The target is a DUF910 family protein from Brevibacillus, and the sequence used here may represent a single domain of it. The site is largely helical, with adjoining loops, and mixes hydrophobic side chains with acidic and basic ones. The binder is an antibody Fv, numbered sequentially along each chain.

Target sequence: MSDRNTFHLPEFLRRFQIMIYTGDPLGDWLMIEDEIRDLLTSKVIDKEEFSLAMKEIDKRKRMYADETQ

Starting design: VH: QVQLQESGPGLVKPSETLSLTCTVSGYVNISYIFINWIRQPFGKGLEWMGYILGRKNPYFNPSLKNRVTISRDTSKNQFSLKLSSVTAADTAVYYCARSLWGSGFQYWGQGTTVTVSS VL: DIQMTQSPSSLSASVGDRVTITCRASQDINSFINWYQQKPGKAPKLLIYYADKLYSGVPSRFSGSGSGTDYTFTISSLQPEDIATYFCQQVFLYPFTFGGGTKLEIK

This is the structural model for those sequences.
Amino acid sequence: MSDRNTFHLPEFLRRFQIMIYTGDPLGDWLMIEDEIRDLLTSKVIDKEEFSLAMKEIDKRKRMYADETQ
Amino acid sequence: QVQLQESGPGLVKPSETLSLTCTVSGYVNISYIFINWIRQPFGKGLEWMGYILGRKNPYFNPSLKNRVTISRDTSKNQFSLKLSSVTAADTAVYYCARSLWGSGFQYWGQGTTVTVSS
Amino acid sequence: DIQMTQSPSSLSASVGDRVTITCRASQDINSFINWYQQKPGKAPKLLIYYADKLYSGVPSRFSGSGSGTDYTFTISSLQPEDIATYFCQQVFLYPFTFGGGTKLEIK
Repeated sequence: MSDRNTFHLPEFLRRFQIMIYTGDPLGDWLMIEDEIRDLLTSKVIDKEEFSLAMKEIDKRKRMYADETQ
Repeated sequence: QVQLQESGPGLVKPSETLSLTCTVSGYVNISYIFINWIRQPFGKGLEWMGYILGRKNPYFNPSLKNRVTISRDTSKNQFSLKLSSVTAADTAVYYCARSLWGSGFQYWGQGTTVTVSS
Repeated sequence: DIQMTQSPSSLSASVGDRVTITCRASQDINSFINWYQQKPGKAPKLLIYYADKLYSGVPSRFSGSGSGTDYTFTISSLQPEDIATYFCQQVFLYPFTFGGGTKLEIK
């Protein structure tokens, strides 16, 4: 009861075997997001998991974009 | 700074194919850019036409009924939009836009007007 | 397709007024909604993403809120440079769809 479910992006990606490495981290994250959208469309994940994954990826993209700007 | 620029003929005859180019500058590898095409008839709303991302097959809005093709040419830092069998209803300003955050569009071209007329 | 019903289609307000624009989605979009400003002859500019996140460089007088199917965009104190048309966009499911727009004018 005191334990909260915490979303963990690396575990999520591993569970669905999403492995994208192209040498362009922003491009990699964008392609990962597109894979996750396919999971939602196919009803493999629910809207809550989708939302958590997408927002976490967006946070990671923002960190990278700030560094490259 | 990433910049996008649409180009192509401003006038297209009915039943022909509209062909536009989006040129990307200020970015090193366009093979992985998330590019969308959006159009807007004068004084009207926006219609998302489809996208291309990385090496994935492009996705097209079903409302355009197989008339749309989106492709990339990485050797020229360019993306192409083709819309076949045009009618007056396809007269609009056409934009290309890059998606980064929240699946929203942060970088837009200035837009190019295409008129479909005899 | 998810329909986005935006209201009002136009409105006039005075400098300093609080302005509110709404979008209703035809189904739950779980806060996957963005808001854009478009000035005449120009491309839209992103203001708000994920319902309530302010895009970088956007003035803090702009905000968004809502959940489920009902979303609101607010300008807390209208400025003369805010004359524009505003659009919402759902980004939950393809095809992405836009609201019909709200033309904002200054009295």

All structures and outcomes described here are predictions of a structural model, plausible but untested by experiment.

## Candidate 1

The swap p.Tyr94Leu in light-chain CDR-L3 has a negative predicted effect relative to the starting design. Tyrosine lies against target Arg37 and hydrogen-bonds to target Asp34. Leucine keeps the first contact but cannot form the bond, which may explain the decline, although contacts also shift elsewhere.

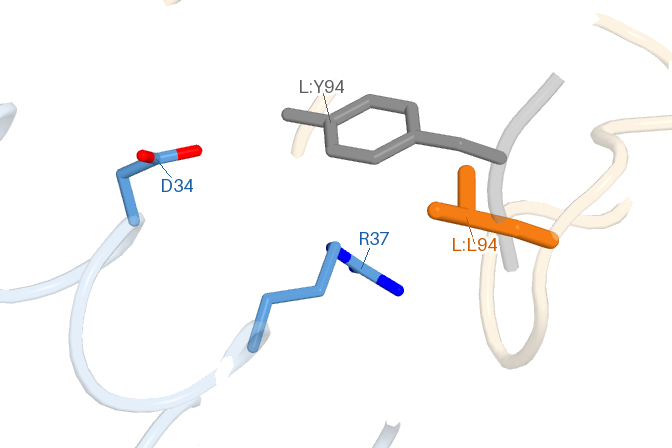
Light-chain p.Tyr94Leu with target Asp34 and Arg37, showing the old side chain in gray, the new in orange and the target residues in blue. Each close-up shows one of several predicted models, with close polar atoms joined by dashes; some don't hold up in repeat predictions, and the text doesn't count them.

## Candidate 2

For heavy-chain p.Phe34Ile (CDR-H1) and p.Gly102Pro (CDR-H3) with light-chain p.Asp28Glu (CDR-L1), the predicted effect is strongly negative. Isoleucine only grazes target Leu30, where phenylalanine packs. Proline, lacking an amide hydrogen, touches target Asp58 without glycine's backbone hydrogen bond, and glutamate loses aspartate's salt bridge to target Lys47. Any of these losses could contribute.

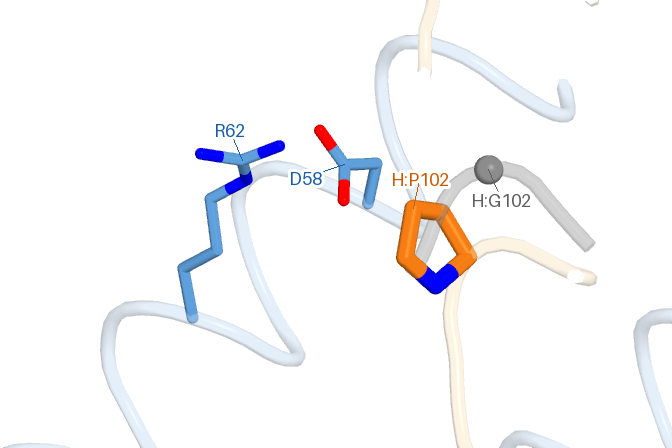
Heavy-chain p.Gly102Pro with target Asp58 and Arg62.

## Candidate 3

In CDR-H2, heavy-chain p.Leu53Val is predicted to be about neutral, so the starting design remains the running best. Leucine rests on target Leu30, Met31 and Asp34, whereas the shorter valine just brushes the last two. A new salt bridge from heavy-chain Lys56 to target Asp38 may help offset the lost packing.

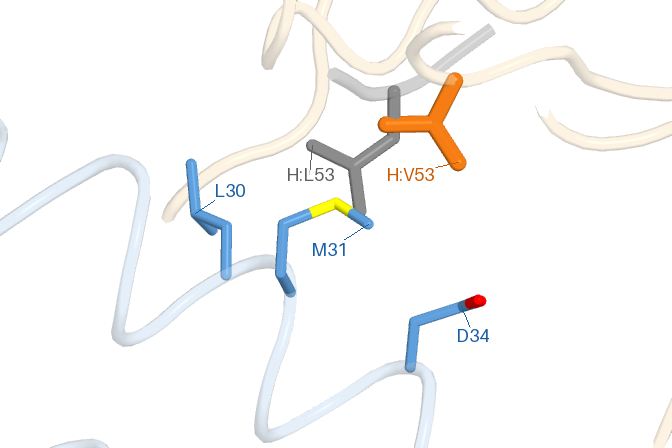
Heavy-chain p.Leu53Val beside target Leu30, Met31 and Asp34.

## Candidate 4

Light-chain p.Phe32Tyr, in CDR-L1, has a large negative predicted effect. Phenylalanine sits against target Phe50, Ser51 and Met54, a mostly nonpolar patch that may accommodate an added hydroxyl poorly. The variant cannot be placed reliably on the target, so this reading is tentative.

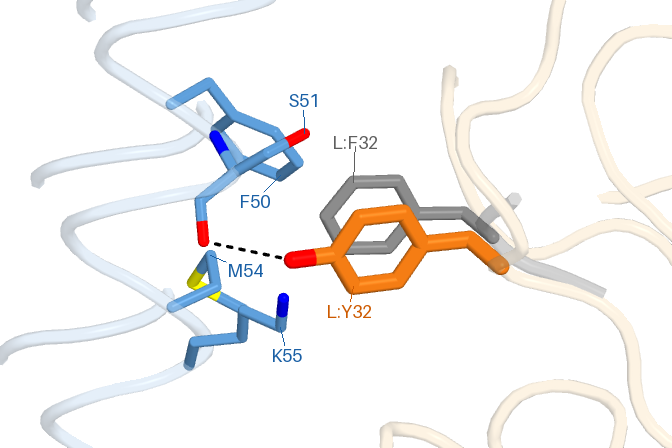
Light-chain p.Phe32Tyr with target Phe50, Ser51, Met54 and Lys55.

## Candidate 5

With light-chain p.Phe32Pro, the predicted effect is also strongly negative. Proline removes the ring that covers target Phe50, Ser51 and Met54, and it constrains the loop backbone. Either could matter, but the modelled complex is too uncertain to say.

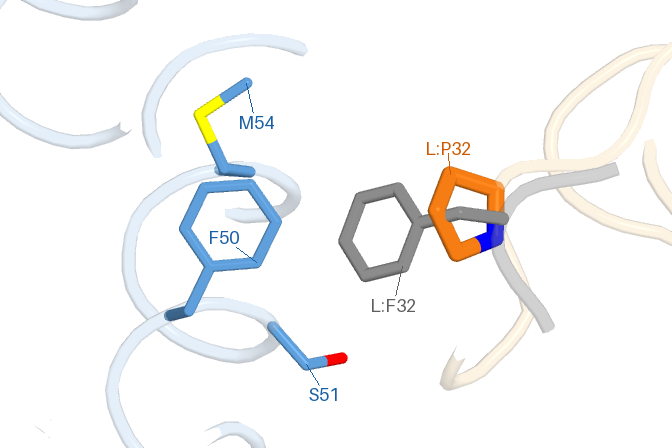
Light-chain p.Phe32Pro, laid onto the earlier design's pose, with target Phe50, Ser51 and Met54.

## Candidate 6

The predicted effect of light-chain p.Phe92Tyr, in CDR-L3, is positive, and this candidate becomes the running best. Both rings pack against target Leu40, Lys47 and Phe50, and both residues hydrogen-bond through their backbone to target Arg37. The hydroxyl gains no evident partner, so the contacts do not explain the improvement.

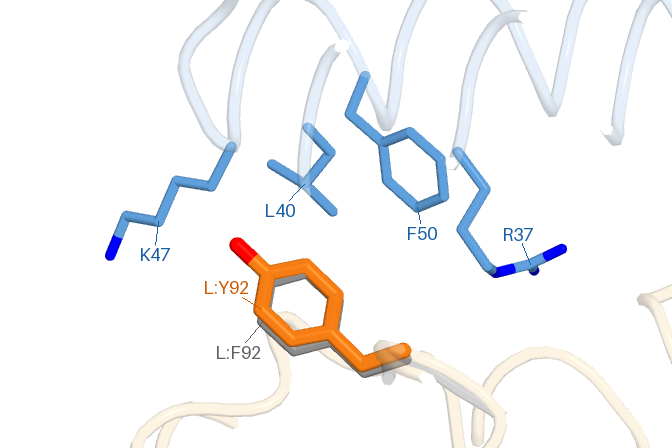
Light-chain p.Phe92Tyr among target Arg37, Leu40, Lys47 and Phe50.

## Candidate 7

Light-chain p.Phe32Ile produces a strongly negative predicted effect. Isoleucine still meets target Phe50 and Ser51 but no longer reaches Met54. Taken with the tyrosine and proline swaps, this suggests that the patch needs the particular shape of phenylalanine as well as its hydrophobicity.

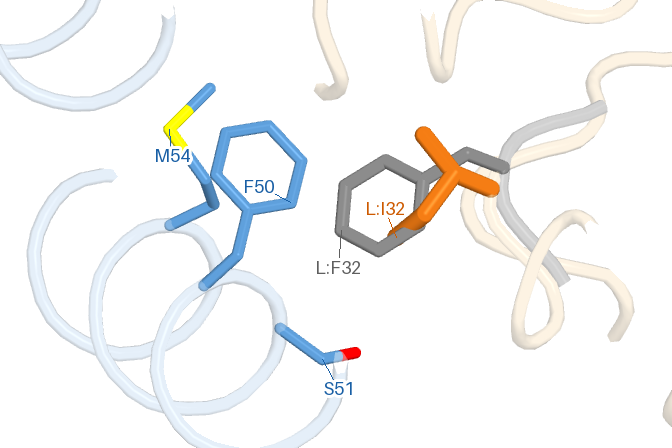
Light-chain p.Phe32Ile with target Phe50, Ser51 and Met54.

## Candidate 8

In CDR-H3, heavy-chain p.Trp101Phe has a positive predicted effect and joins light-chain Tyr92 in the running best. Either ring lies against target Asp58, Lys61, Arg62 and Ala65. The smaller one may fit more easily along the aliphatic stems of the basic residues, but the unchanged contacts leave the cause open.

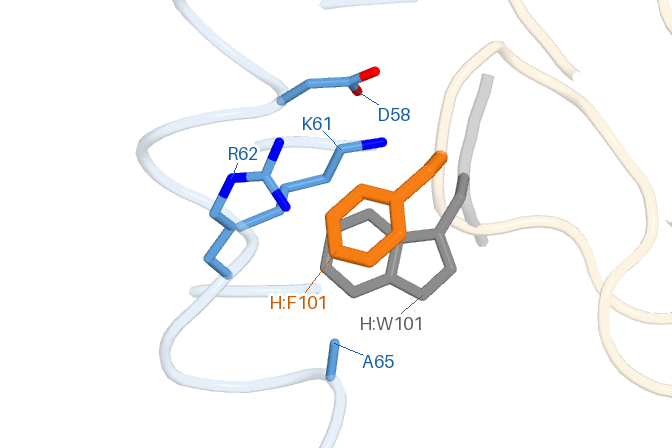
Heavy-chain p.Trp101Phe with target Asp58, Lys61, Arg62 and Ala65.

## Candidate 9

For heavy-chain p.Lys56Tyr, in CDR-H2, the prediction is negative. Tyrosine preserves the contact with target Met31 but gives up lysine's salt bridges to target Asp34 and Glu35. A positive charge probably suits this acidic pair better than a neutral ring does.

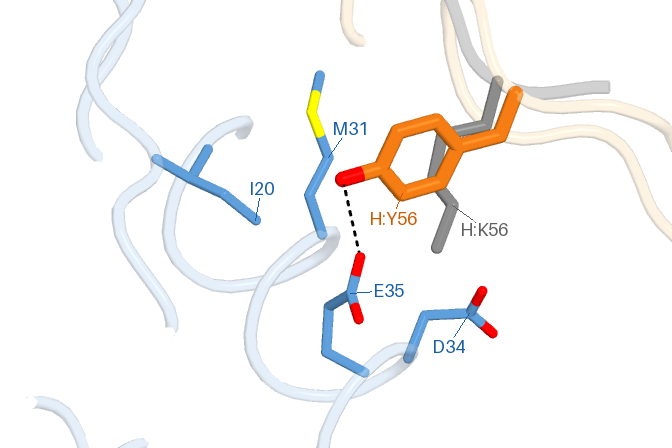
Heavy-chain p.Lys56Tyr near target Ile20, Met31, Asp34 and Glu35.

## Candidate 10

Combining heavy-chain p.Asn29Asp (CDR-H1) and p.Tyr107Arg (CDR-H3) with light-chain p.Tyr50Arg (CDR-L2) gives a large negative predicted effect. In the running best, neither heavy-chain residue steadily touches the target, while light-chain Tyr50 packs against target Lys55 and Asp58 and hydrogen-bonds to the latter. Arginine might be repelled by that lysine, but with simultaneous swaps and no dependable pose, the cause is unresolved.

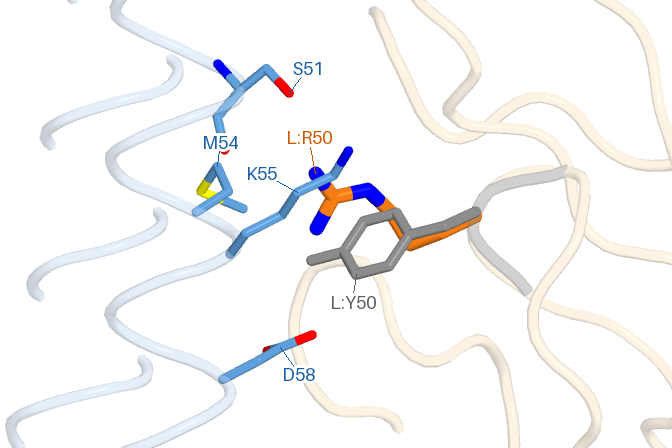
Light-chain p.Tyr50Arg, superimposed on the earlier design's pose, with target Ser51, Met54, Lys55 and Asp58.

## Candidate 11

Heavy-chain p.Gly102Ser accompanies light-chain p.Tyr92Trp and p.Phe96Asn, and the predicted effect is strongly negative. The swaps alter the glycine bonded to target Asp58, enlarge the ring beside target Leu40, Lys47 and Phe50, and remove a CDR-L3 ring from target Arg37. The resulting pose is uncertain, and no swap can be singled out.

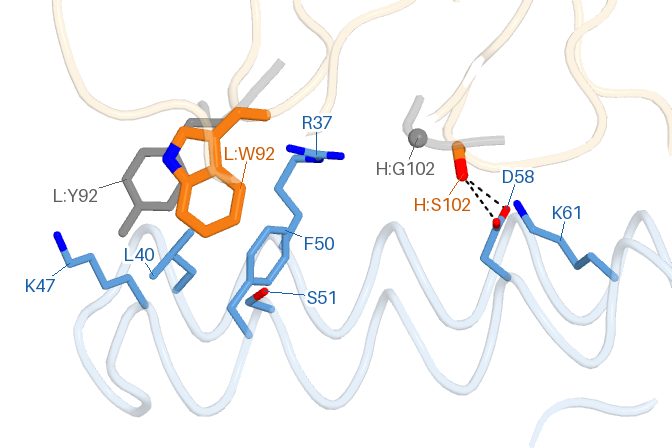
Light-chain p.Tyr92Trp and heavy-chain p.Gly102Ser with target Arg37, Leu40, Lys47, Phe50, Ser51, Asp58 and Lys61.

## Candidate 12

Light-chain p.Tyr94Phe yields a negative predicted effect. The ring stays against target Arg37, and only the hydrogen bond to target Asp34 disappears. Since leucine loses the same bond, the hydroxyl appears useful in these designs.

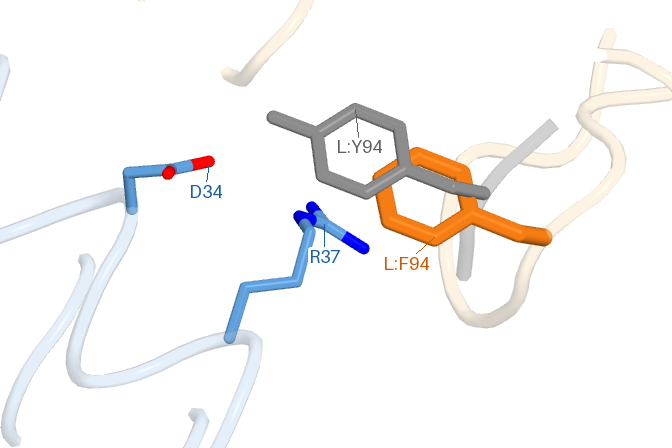
Light-chain p.Tyr94Phe beside target Asp34 and Arg37.

## Candidate 13

When heavy-chain p.Gly102Arg is combined with light-chain p.Tyr92Met and p.Tyr94His, the predicted effect is strongly negative. A long, charged side chain replaces the glycine at target Asp58, and the tyrosines that engage target Asp34, Arg37, Leu40, Lys47 and Phe50 are both replaced. No trustworthy arrangement of the complex emerges, so the new contacts and each swap's share are unknown.

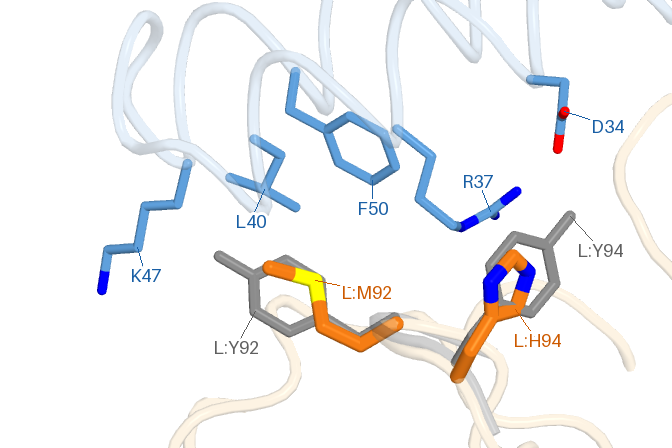
Light-chain p.Tyr92Met and p.Tyr94His, laid onto the earlier design's pose, with target Asp34, Arg37, Leu40, Lys47 and Phe50.

## Candidate 14

On its own, light-chain p.Tyr92Ser has a large negative predicted effect. Serine retains the backbone hydrogen bond to target Arg37 but loses the packing against target Leu40, Lys47 and Phe50. The salt bridge from light-chain Asp28 to target Lys47 also goes. The ring therefore seems to supply much of this position's value.

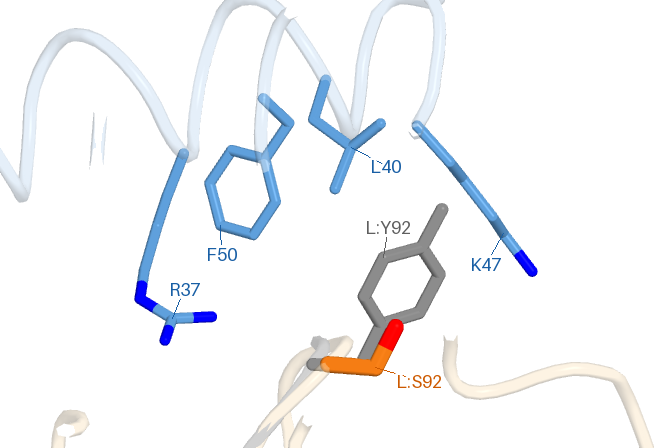
Light-chain p.Tyr92Ser with target Arg37, Leu40, Lys47 and Phe50.

## Candidate 15

For heavy-chain p.Gly102Phe and p.Tyr107Leu with light-chain p.Asn30Val (CDR-L1), the predicted effect is positive, and all three enter the running best. Heavy-chain Phe102 trades glycine's backbone hydrogen bond for packing across target Met54, Lys55 and Asp58. Light-chain Val30 still touches target Lys47 but lacks asparagine's bond to its backbone, and heavy-chain position 107 remains without steady contact.

Elsewhere, heavy-chain Arg98 gains a hydrogen bond to the backbone of target Gln69, while light-chain Tyr94 loses its bond to target Asp34. The added aromatic packing may outweigh such losses, but no candidate isolates its contribution.

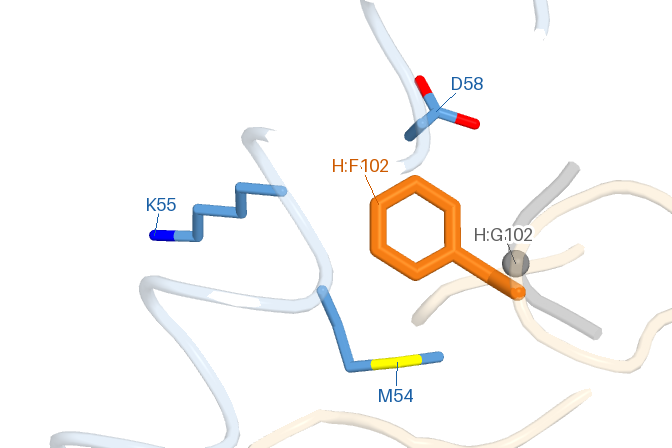
Heavy-chain p.Gly102Phe with target Met54, Lys55 and Asp58.

## Candidate 16

Heavy-chain p.Phe101Leu has a negative predicted effect and is not kept. Phenylalanine here spans target Lys61, Arg62, Ala65, Asp66 and Glu67, of which leucine reaches only Arg62. Light-chain Tyr49 and Ser56 also lose hydrogen bonds to target Glu67, suggesting that the ring helps position the target's terminal loop.

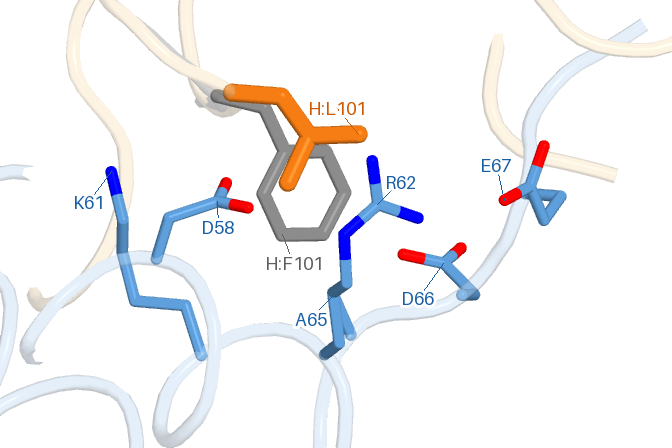
Heavy-chain p.Phe101Leu with target Asp58, Lys61, Arg62, Ala65, Asp66 and Glu67.

## The final design and the target's preferences

Candidate 15 is the best overall, with a confidently modelled interface and a strongly positive predicted effect relative to the start. It carries heavy-chain p.Trp101Phe, p.Gly102Phe and p.Tyr107Leu, together with light-chain p.Asn30Val and p.Phe92Tyr.

Final design: VH: QVQLQESGPGLVKPSETLSLTCTVSGYVNISYIFINWIRQPFGKGLEWMGYILGRKNPYFNPSLKNRVTISRDTSKNQFSLKLSSVTAADTAVYYCARSLFFSGFQLWGQGTTVTVSS VL: DIQMTQSPSSLSASVGDRVTITCRASQDIVSFINWYQQKPGKAPKLLIYYADKLYSGVPSRFSGSGSGTDYTFTISSLQPEDIATYFCQQVYLYPFTFGGGTKLEIK

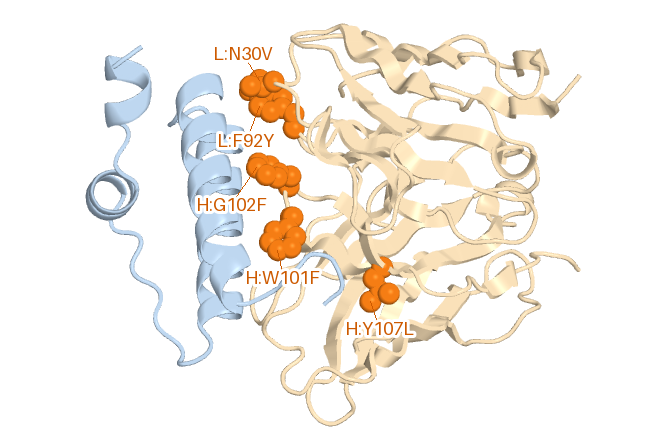
The whole final complex, with the target in pale blue, the binder in pale orange and the side chains that differ from the start as orange spheres.

The predictions favor an interface carried by specific aromatic rings. Light-chain position 32 prefers phenylalanine against target Phe50, Ser51 and Met54, whereas light-chain position 92 prefers tyrosine against target Leu40, Lys47 and Phe50. Heavy-chain position 101, beside target Lys61 and Arg62, does better with phenylalanine than with tryptophan or leucine. Heavy-chain Phe102 extends this pattern, although it is favored only as part of a combination.

Around the rings, the predictions favor polar partners for the target's acids: heavy-chain Lys56 for Asp34 and Glu35, and light-chain Tyr94 near Asp34, though that hydrogen bond is absent from the final model. Heavy-chain position 53 tolerates a smaller hydrophobic residue. The changes to avoid, on these predictions, are replacing light-chain Phe32 even with tyrosine, removing the ring at light-chain position 92 or heavy-chain position 101, dropping the hydroxyl of light-chain Tyr94, and exchanging the charge of heavy-chain Lys56 for a neutral ring.